# Variants of a minibinder against an oyster aggregation factor-like protein

The starting design was a 67-residue minibinder with three helices, modelled against a hemagglutinin/amebocyte aggregation factor-like protein from oysters (Ostreidae).

Target sequence: MEELAPLANLTQLPSASMIRKNGKPADNLMVDLREIHQMILFSMCLVLAFKDVLSFKNKWDGALNFSCRSPTEFIDAIVSFHHNHYEDRRYELHCGTALKQEKDINCHWTGYVNDFDHAVHYRCPGAGYINGMASYHHNAYEDRRHRFRCCGPRSLNYQYKECRWTGWVNNYDQPVVYFVPKGHVLRGVNSVHHNHYEDRRFQFEVCKLVKK

Starting binder: MSKAEKEAQLEEDTEQTLNVFEQIIKNIKENGSFDEEKAEIIKKAALQEYGKEAFLKALEKLKKKYQ

Predicted complex (target, then binder):
């Protein structure tokens, strides 16, 4: 009964106070409790108002073959669920804008970048960003081989700055949930397979794409 | 499917849904920004994948954790 009762103003709750070394929030921002409470509230509203069915980009054991509608776009959010019965993953993918007014953009699909049970380690060359993802599942391996679509400006006036790899975004058998940060594009994917879980963990490379 | 099996499936789905919410929070912490549009897409995907009951139970657990 004593939780928030003594507080007269919830805006007086601990701000994004530092539990990080050196008192710098920039590397690991504290999440404001108001943002979490707002997310919870909107999520309850979503359940009450949920009418549309979101289509995953593949069925269990089915091929994934997705690309953003425009070459100016990149995959800016990745969601994936594992199912123990199928020993496979389904993907939902969202696109955002990489280049607003560039008209001369090259796109190409890679070949498969991994064998079954082997690591994915891929990044788009040059100023390329990941605009599409394809894969297929093989029941004998309970795994997928992956291909990527890379798009990028033909102009040599672009370069990447501040590229970084995430840590592992998921544990085996757990969902993948990743948002590419504002100001960045998705350049690369790392993934490893584990035979015990018959599943993959993922890391992503994100970069700032800037005009020289 | 027995009552016990249905309850175990619901608990597994609840934990997976809770993990989705925790990963959204992790993304906010690591990236320094909250994108409501993307968060809604992710939550809709989890709701479709695991169902309303698991979704609501996961929200209850999240509320308790961040009270």
């Amino acid at each position: 009964m004593e939780e928030l009762a003594p507080l007269a103003n919830l805006t007086q709750l601990p701000s994004a106070s530092m539990i990080r070394k050196n008192g710098k929030p920039a590397d690991n921002l504290m999440v404001d409790l108001r943002e979490i409470h707002q997310m919870i509230l909107f999520s309850m509203c979503l359940v009450l108002a949920f009418k549309d069915v979101l289509s995953f980009k593949n069925k269990w054991d089915g091929a994934l073959n997705f690309s953003c509608r425009s070459p100016t776009e990149f995959i800016d959010a990745i969601v994936s669920f594992h199912h123990n019965h199928y020993e496979d993953r389904r993907y939902e993918l969202h696109c955002g804008t990489a280049l607003k007014q560039e008209k001369d953009i090259n796109c190409h699909w890679t070949g498969y970048v991994n064998d079954f049970d082997h690591a994915v380690h891929y990044r788009c060359p040059g100023a390329g960003y990941i605009n599409g993802m394809a894969s297929y599942h093989h029941n004998a391996y309970e795994d997928r081989r992956h291909r990527f679509r890379c798009c990028g400006p033909r102009s040599l006036n672009y370069q990447y700055k501040e590229c970084r790899w995430t840590g592992w975004v998921n544990n085996y058998d757990q969902p993948v949930v990743y948002f590419v940060p504002k100001g960045h594009v998705l350049r690369g994917v790392n993934s490893v397979h584990h035979n015990h879980y018959e599943d993959r963990r993922f890391q992503f490379e994100v970069c700032k794409l800037v005009k020289k | 499917m027995s009552k016990a099996e249905k309850e175990a499936q619901l608990e597994e789905d609840t934990e997976q849904t809770l993990n989705v919410f925790e990963q959204i929070i992790k993304n906010i912490k690591e990236n320094g920004s909250f994108d409501e549009e993307k968060a809604e897409i992710i939550k809709k995907a989890a709701l479709q994948e695991y169902g309303k009951e698991a979704f609501l139970k996961a929200l209850e657990k999240l509320k308790k954790k961040y009270q």

Binder helix 1 ran along target residues Asp173 to Phe179, hydrogen bonding to their backbone through Gln16, Gln23, Asn27 and Asn31. Helix 2 crossed the target strands carrying Asp76, Phe81, Arg90 and His94, and helix 3 leaned on the target helix bearing Ile40, Met44 and Val47.

All structures and binding effects here were computed, and would need experiments to confirm them. Each mutant was built on and compared with the template, meaning the best design up to that point.

## Q16K, K38W and E49L

Binder Gln16 bonded to the backbone of target Asp173, while Lys38 and Glu49 formed salt bridges with target Asp76 and Arg90. Swapping all three was predicted to weaken binding severely, so the starting design remained the template. The mutant could not be placed reliably on the target. Loss of those polar pairings was a plausible cause, but no single swap could be blamed.

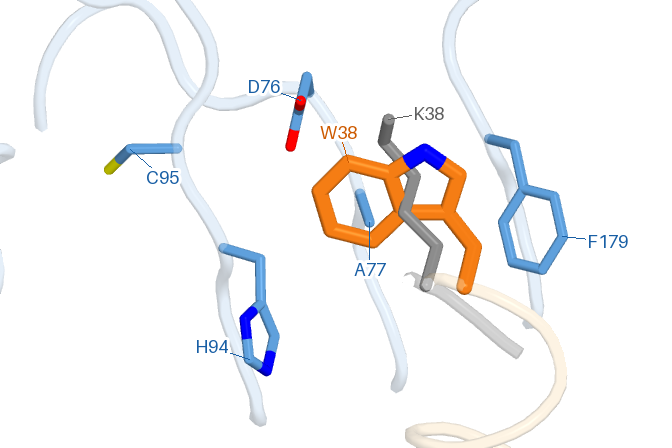
K38W near target Asp76, His94 and Phe179, with the old side chain in gray, the new one in orange and target residues in blue. Here and below, any dashes link polar atoms that lie close in one sampled model; only those that persist from model to model count as bonds in the text.

## E49Q

Besides pairing with target Arg90, binder Glu49 rested against target Trp60 and Phe81. Glutamine was predicted to improve binding, and this mutant became the template. Gln49 kept the aromatic contacts and met Arg90 through a hydrogen bond. A neutral amide probably cost less to bury beside these rings than a carboxylate, while still giving the arginine a partner.

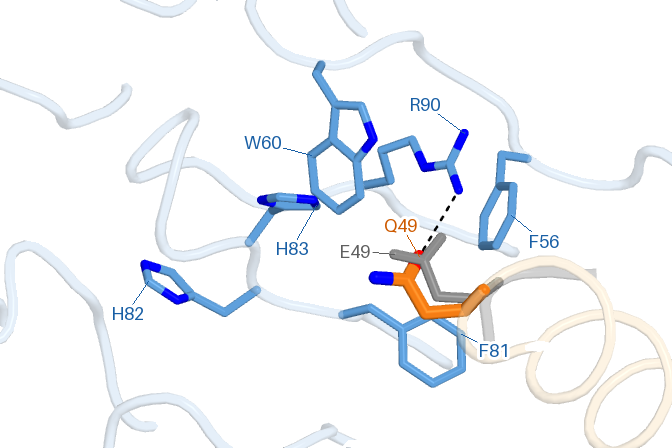
E49Q among target Trp60, Phe81 and Arg90.

## E40L

Binder Glu40, in helix 2, only grazed target Leu46. With leucine there, predicted binding stayed about the same, and the swap was dropped. Leu40 settled against Leu46, but binder Asn31 lost its bond to the backbone of target Phe179. The gain and the loss may have cancelled.

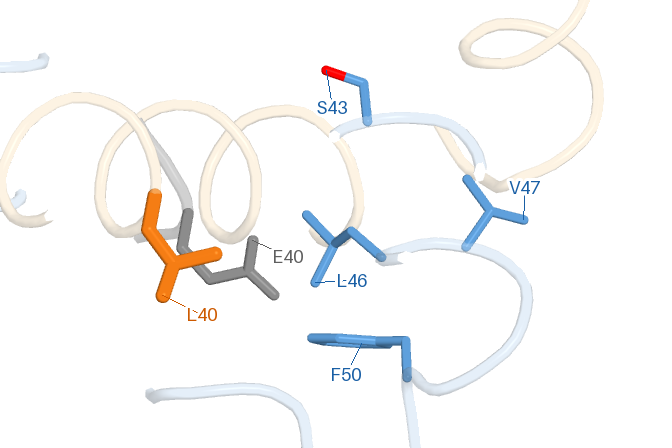
E40L beside target Ser43, Leu46 and Phe50.

## K43G

This swap removed the helix 2 side chain of Lys43, which had hydrogen bonded to target Ser43. No clear change in binding was predicted, and the template stood. Gly43 hardly reached target Met44 and Val47. Binder Leu62 and Lys63 picked up target His37 and Leu41, while binder Asn19 and Asn31 lost hydrogen bonds, suggesting a roughly even trade between helix 3 and helix 1.

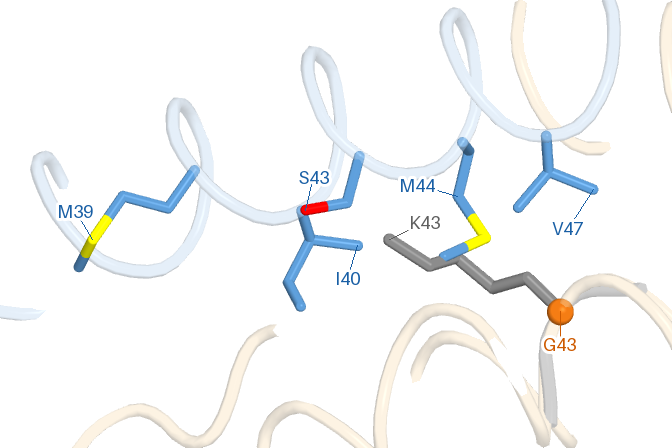
K43G facing target Ser43, Met44 and Val47.

## V20F

In helix 1, binder Val20 nestled among target Phe81, Pro175 and Val177. Phenylalanine was predicted to impair binding greatly and was not kept. The ring reached target Val79 as well, but the binder shifted, separating its Asn19 from target Pro175 and breaking the bond from its Asn31 to target Phe179. The site seemed too tight for a ring.

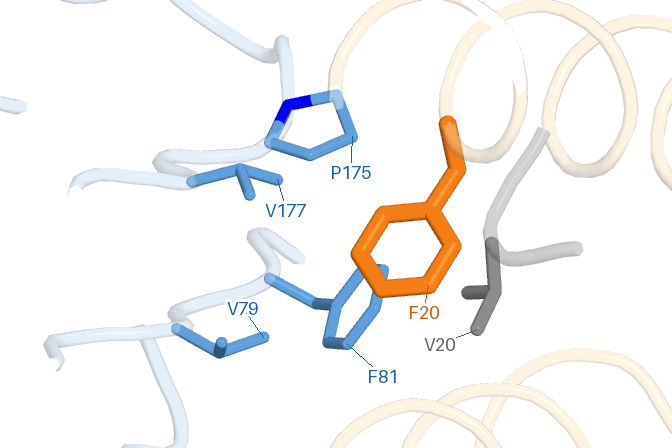
V20F among target Val79, Phe81, Pro175 and Val177.

## K43Q, F55Y and L62S

Binder Lys43 bonded to target Ser43. In helix 3, Phe55 touched target Val47 and Leu62 had no lasting partner. Together, the swaps were predicted to strengthen binding, and all three entered the template.

Gln43 kept the Ser43 bond and lay against target Met44 and Val47. Both Gln43 and Tyr55 bonded to the Met44 backbone, Tyr55 touched target Leu48, and Ser62 bonded to target His37. A closer fit along the target helix probably helped, although this mutant alone could not divide the credit.

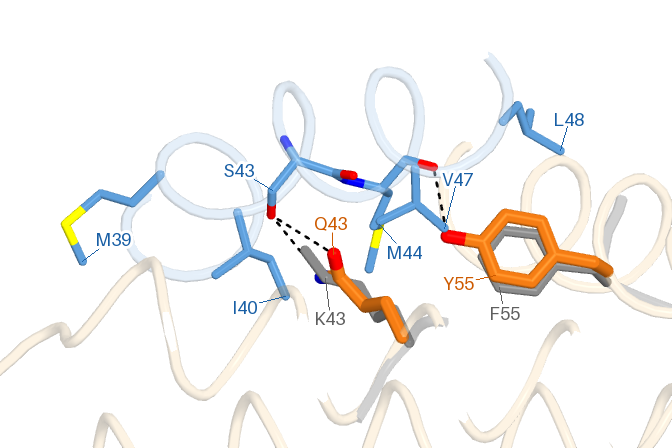
K43Q and F55Y along target Ser43, Met44, Val47 and Leu48.

## E40L on the updated template

Binder Glu40 now rested on target Ser43. Leucine was again predicted to leave binding essentially unchanged, and was set aside. It touched target Leu46 as well as Ser43. In both backgrounds, extra hydrophobic contact at this spot appeared to be worth little.

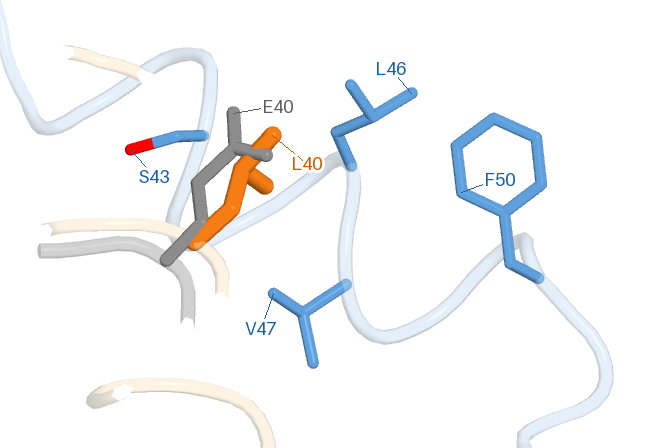
E40L with target Ser43, Leu46 and Val47.

## N31M

Late in helix 1, binder Asn31 bonded to the backbone of target Phe179 and touched Pro181. The methionine mutant was predicted to weaken binding, so asparagine stayed. Met31 lay against both target residues but made no hydrogen bond. Nonpolar contact was apparently a poor substitute for an amide that satisfied the exposed backbone.

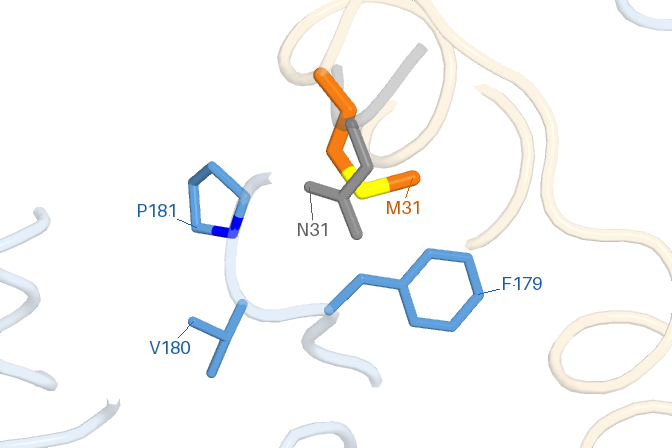
N31M next to target Phe179, Val180 and Pro181.

## Q49F

Binder Gln49 sat against target Trp60 and Phe81 and bonded to Arg90. A swap to phenylalanine was predicted to impair binding and was not carried forward. The ring added contacts with target Phe56 and His83 but gave up the bond to Arg90. Even in such aromatic surroundings, the site seemed to prefer a neutral side chain able to partner the arginine.

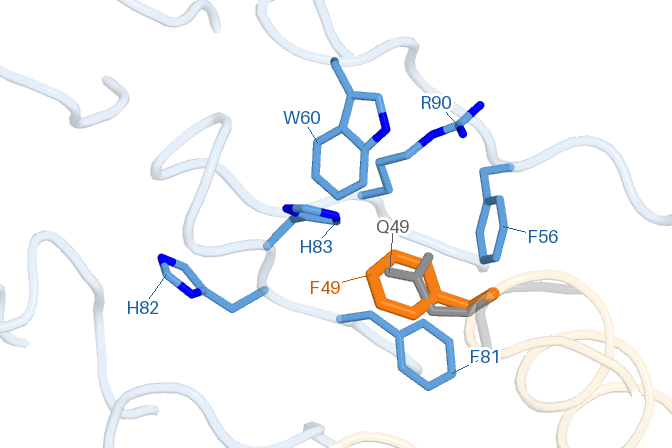
Q49F surrounded by target Phe56, Trp60, Phe81, His83 and Arg90.

## E37P, Y50Q and L59F

Binder Glu37 brushed target His94, Tyr50 leaned on target Phe81, and Leu59 met target Met44. The combination was predicted to weaken binding, leaving the template unchanged. In a shifted pose, Pro37 had no steady partner, Gln50 scarcely reached Phe81, and Phe59 moved to target Ile40 and Leu41. Binder Asn27 also lost its bond to target Val177. Lost aromatic packing, a proline in helix 2 or added bulk in helix 3 could each have contributed.

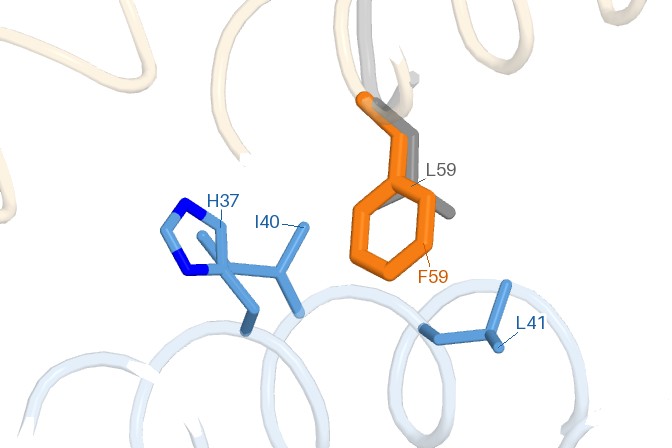
L59F near target His37, Ile40 and Leu41, with the old binder laid onto the new pose.

## V20W

Tryptophan replaced binder Val20, whose neighbours were still target Phe81, Pro175 and Val177. This was predicted to impair binding severely, and valine was retained. Trp20 added target Val79, but binder Ile24, Ile25 and Lys29 lost contacts with target Ile40 or Ile36. As with phenylalanine, a large ring probably kept the rest of helix 1 from seating well.

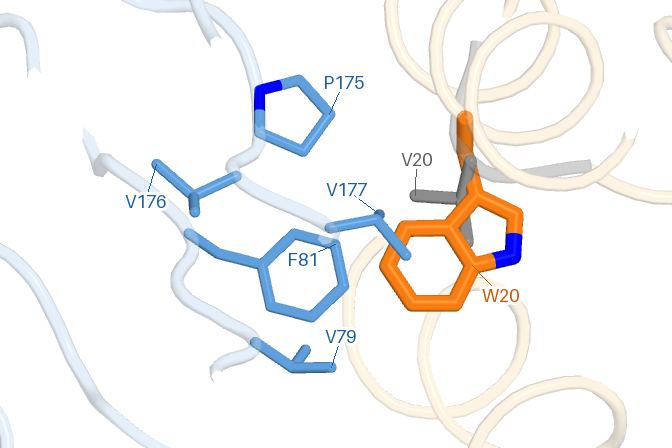
V20W against target Val79, Phe81, Pro175 and Val177.

## K44L

Binder Lys44, in helix 2, lay across target Val47 and Phe50. Predicted binding hardly moved with leucine, so the template kept lysine. Leu44 touched target Val47 and Lys51, and binder Gln48 switched its hydrogen bonding from target Leu54 to Ser55. The contacts seemed to rearrange without net benefit, and the positive charge looked dispensable.

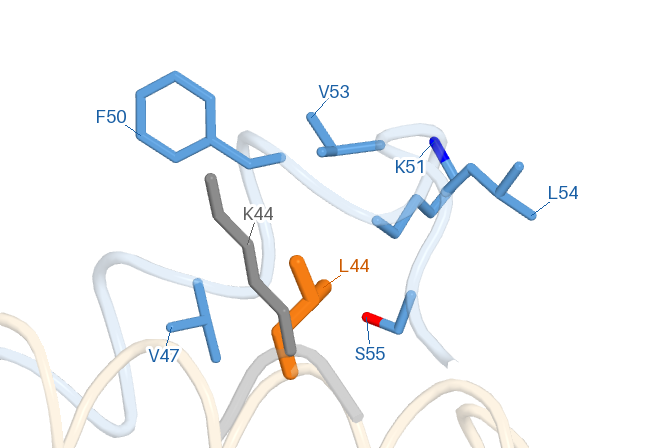
K44L beside target Val47, Phe50 and Lys51.

## N27L

From helix 1, binder Asn27 bonded to the backbone of target Val177 and Phe179 and touched Tyr178. Leucine, similar in size, was predicted to weaken binding and was rejected. It contacted all three residues without hydrogen bonding, and the binder shifted. As at position 31, the amide's pairing with the target strand was probably what mattered.

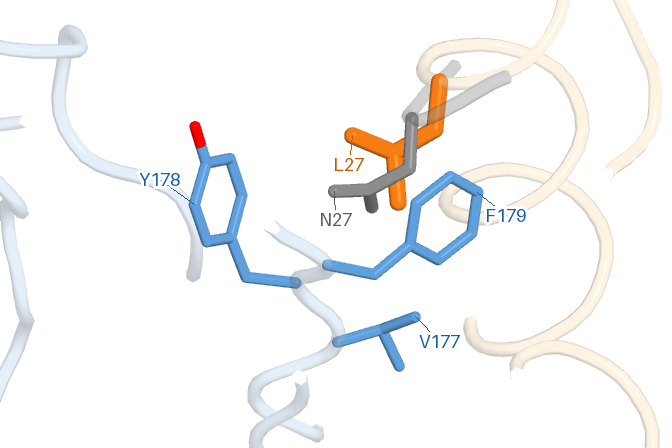
N27L along target Val177, Tyr178 and Phe179.

## Y55F

Binder Tyr55 bonded to the backbone of target Met44 and touched Leu48. Returning it to phenylalanine was predicted to have little effect on binding, and tyrosine stayed in the template. Phe55 lay against target Met44, Val47 and Leu48, while binder Lys44 gained a salt bridge to target Asp52. The hydroxyl thus looked unnecessary, pointing to K43Q, L62S or both as the likelier source of the earlier gain.

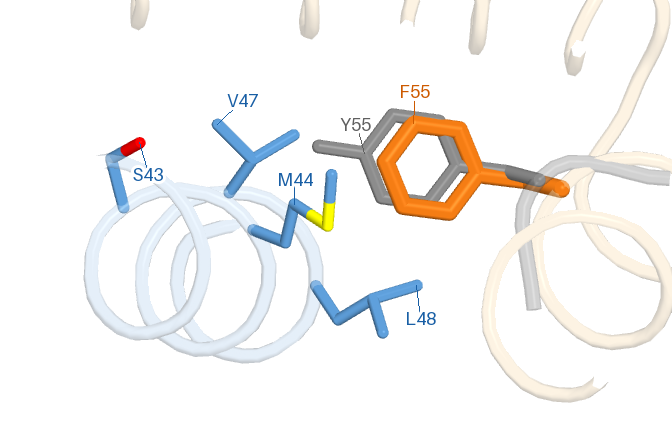
Y55F facing target Met44, Val47 and Leu48.

## N31F, K38E and I41S

Binder Asn31 bonded to target Phe179, Lys38 formed a salt bridge with target Asp76, and Ile41 covered target Glu92 and His94. This mutant was predicted to impair binding greatly and was discarded. Phe31 kept only target Pro181, Glu38 brought a negative charge close to Asp76, and Ser41 traded packing for a hydrogen bond to Glu92. Charge repulsion and the lost backbone bond were likely contributors, though their shares could not be separated.

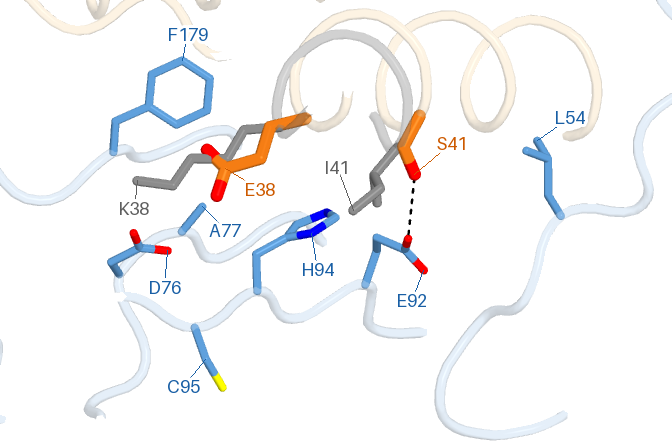
K38E and I41S near target Asp76, Glu92 and His94.

## I42A

Binder Ile42, in helix 2, pressed against target Val79, Val177 and Phe179. Trimming it to alanine was predicted to improve binding, and the mutant became the template. Ala42 touched only Phe179, and the binder moved. Its Asn19, Ile25 and Ile28 gained target Pro175, Met39 and Glu35, respectively, while other helix 1 contacts lapsed. The local contacts did not explain the gain, but a smaller side chain may have let the whole binder settle more comfortably.

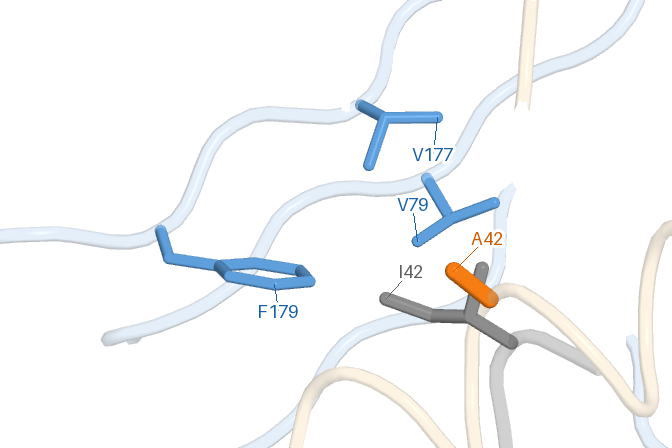
I42A with target Val79, Val177 and Phe179.

## I28W, K44I and L47V

Binder Ile28 touched target Glu35, Lys44 lay on target Leu46 and Phe50, and Leu47 also met Phe50. The three swaps were predicted to neither strengthen nor weaken binding appreciably, and none was kept. The pose shifted, bringing Trp28 to target Asp32 and Ile36, Ile44 to target Val47, Phe50, Lys51 and Leu54, and binder Val47 to target Lys51. Contacts lost by binder Ile24, Ile25 and Phe34 may have offset the new ones.

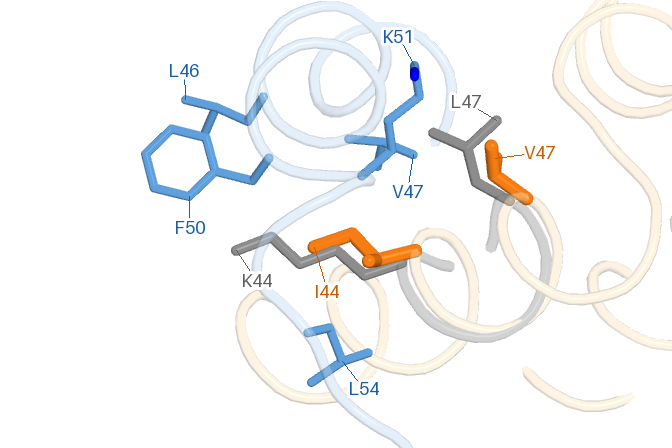
K44I and L47V beside target Leu46, Phe50, Lys51 and Leu54.

## The final design

The best design of the series was the I42A mutant, which also carried K43Q, E49Q, F55Y and L62S.

Final binder: MSKAEKEAQLEEDTEQTLNVFEQIIKNIKENGSFDEEKAEIAQKAALQQYGKEAYLKALEKSKKKYQ

Together these swaps were predicted to strengthen binding greatly over the start, and the interface was modelled with confidence. In the final pose, binder Gln43 bonded to target Ser43 and the Met39 backbone, while binder Tyr55 and Ser62 no longer made their earlier hydrogen bonds.

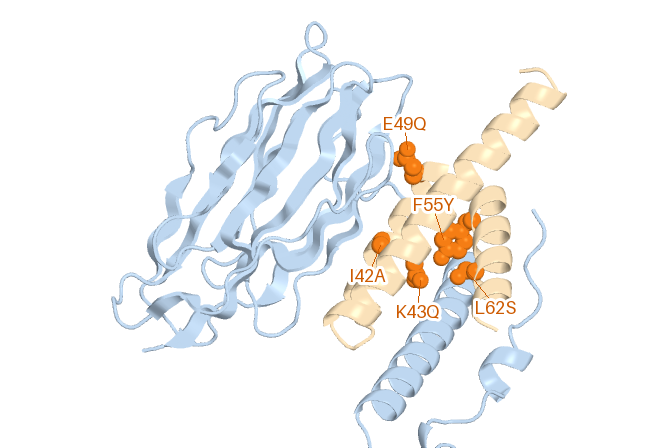
The final complex, with the target in pale blue, the binder in pale orange and side chains that differ from the start as orange spheres.

## What this target wants from a binder

The predictions favored a row of amides on helix 1 facing the target backbone from Asp173 to Phe179. Binder Asn27 and Asn31 each outperformed a nonpolar replacement. Gln16 and Gln23 made similar bonds but were not tested alone.

Against target Val177 and its hydrophobic neighbours, compact side chains were favored: valine over aromatic rings at binder position 20, and alanine over isoleucine at 42. At position 49, glutamine suited the site formed by target Trp60, Phe81 and Arg90 better than glutamate or phenylalanine. Keeping binder Lys38 opposite target Asp76 and placing Gln43 on the target helix also looked favorable, though that evidence came from combined swaps. Binder positions 40, 44 and 55 tolerated the changes tried.

The predictions argued against bulk at position 20, against losing the amides that paired with target backbone and, less directly, against an acid near target Asp76. Added hydrophobic contact alone was a poor guide to predicted binding.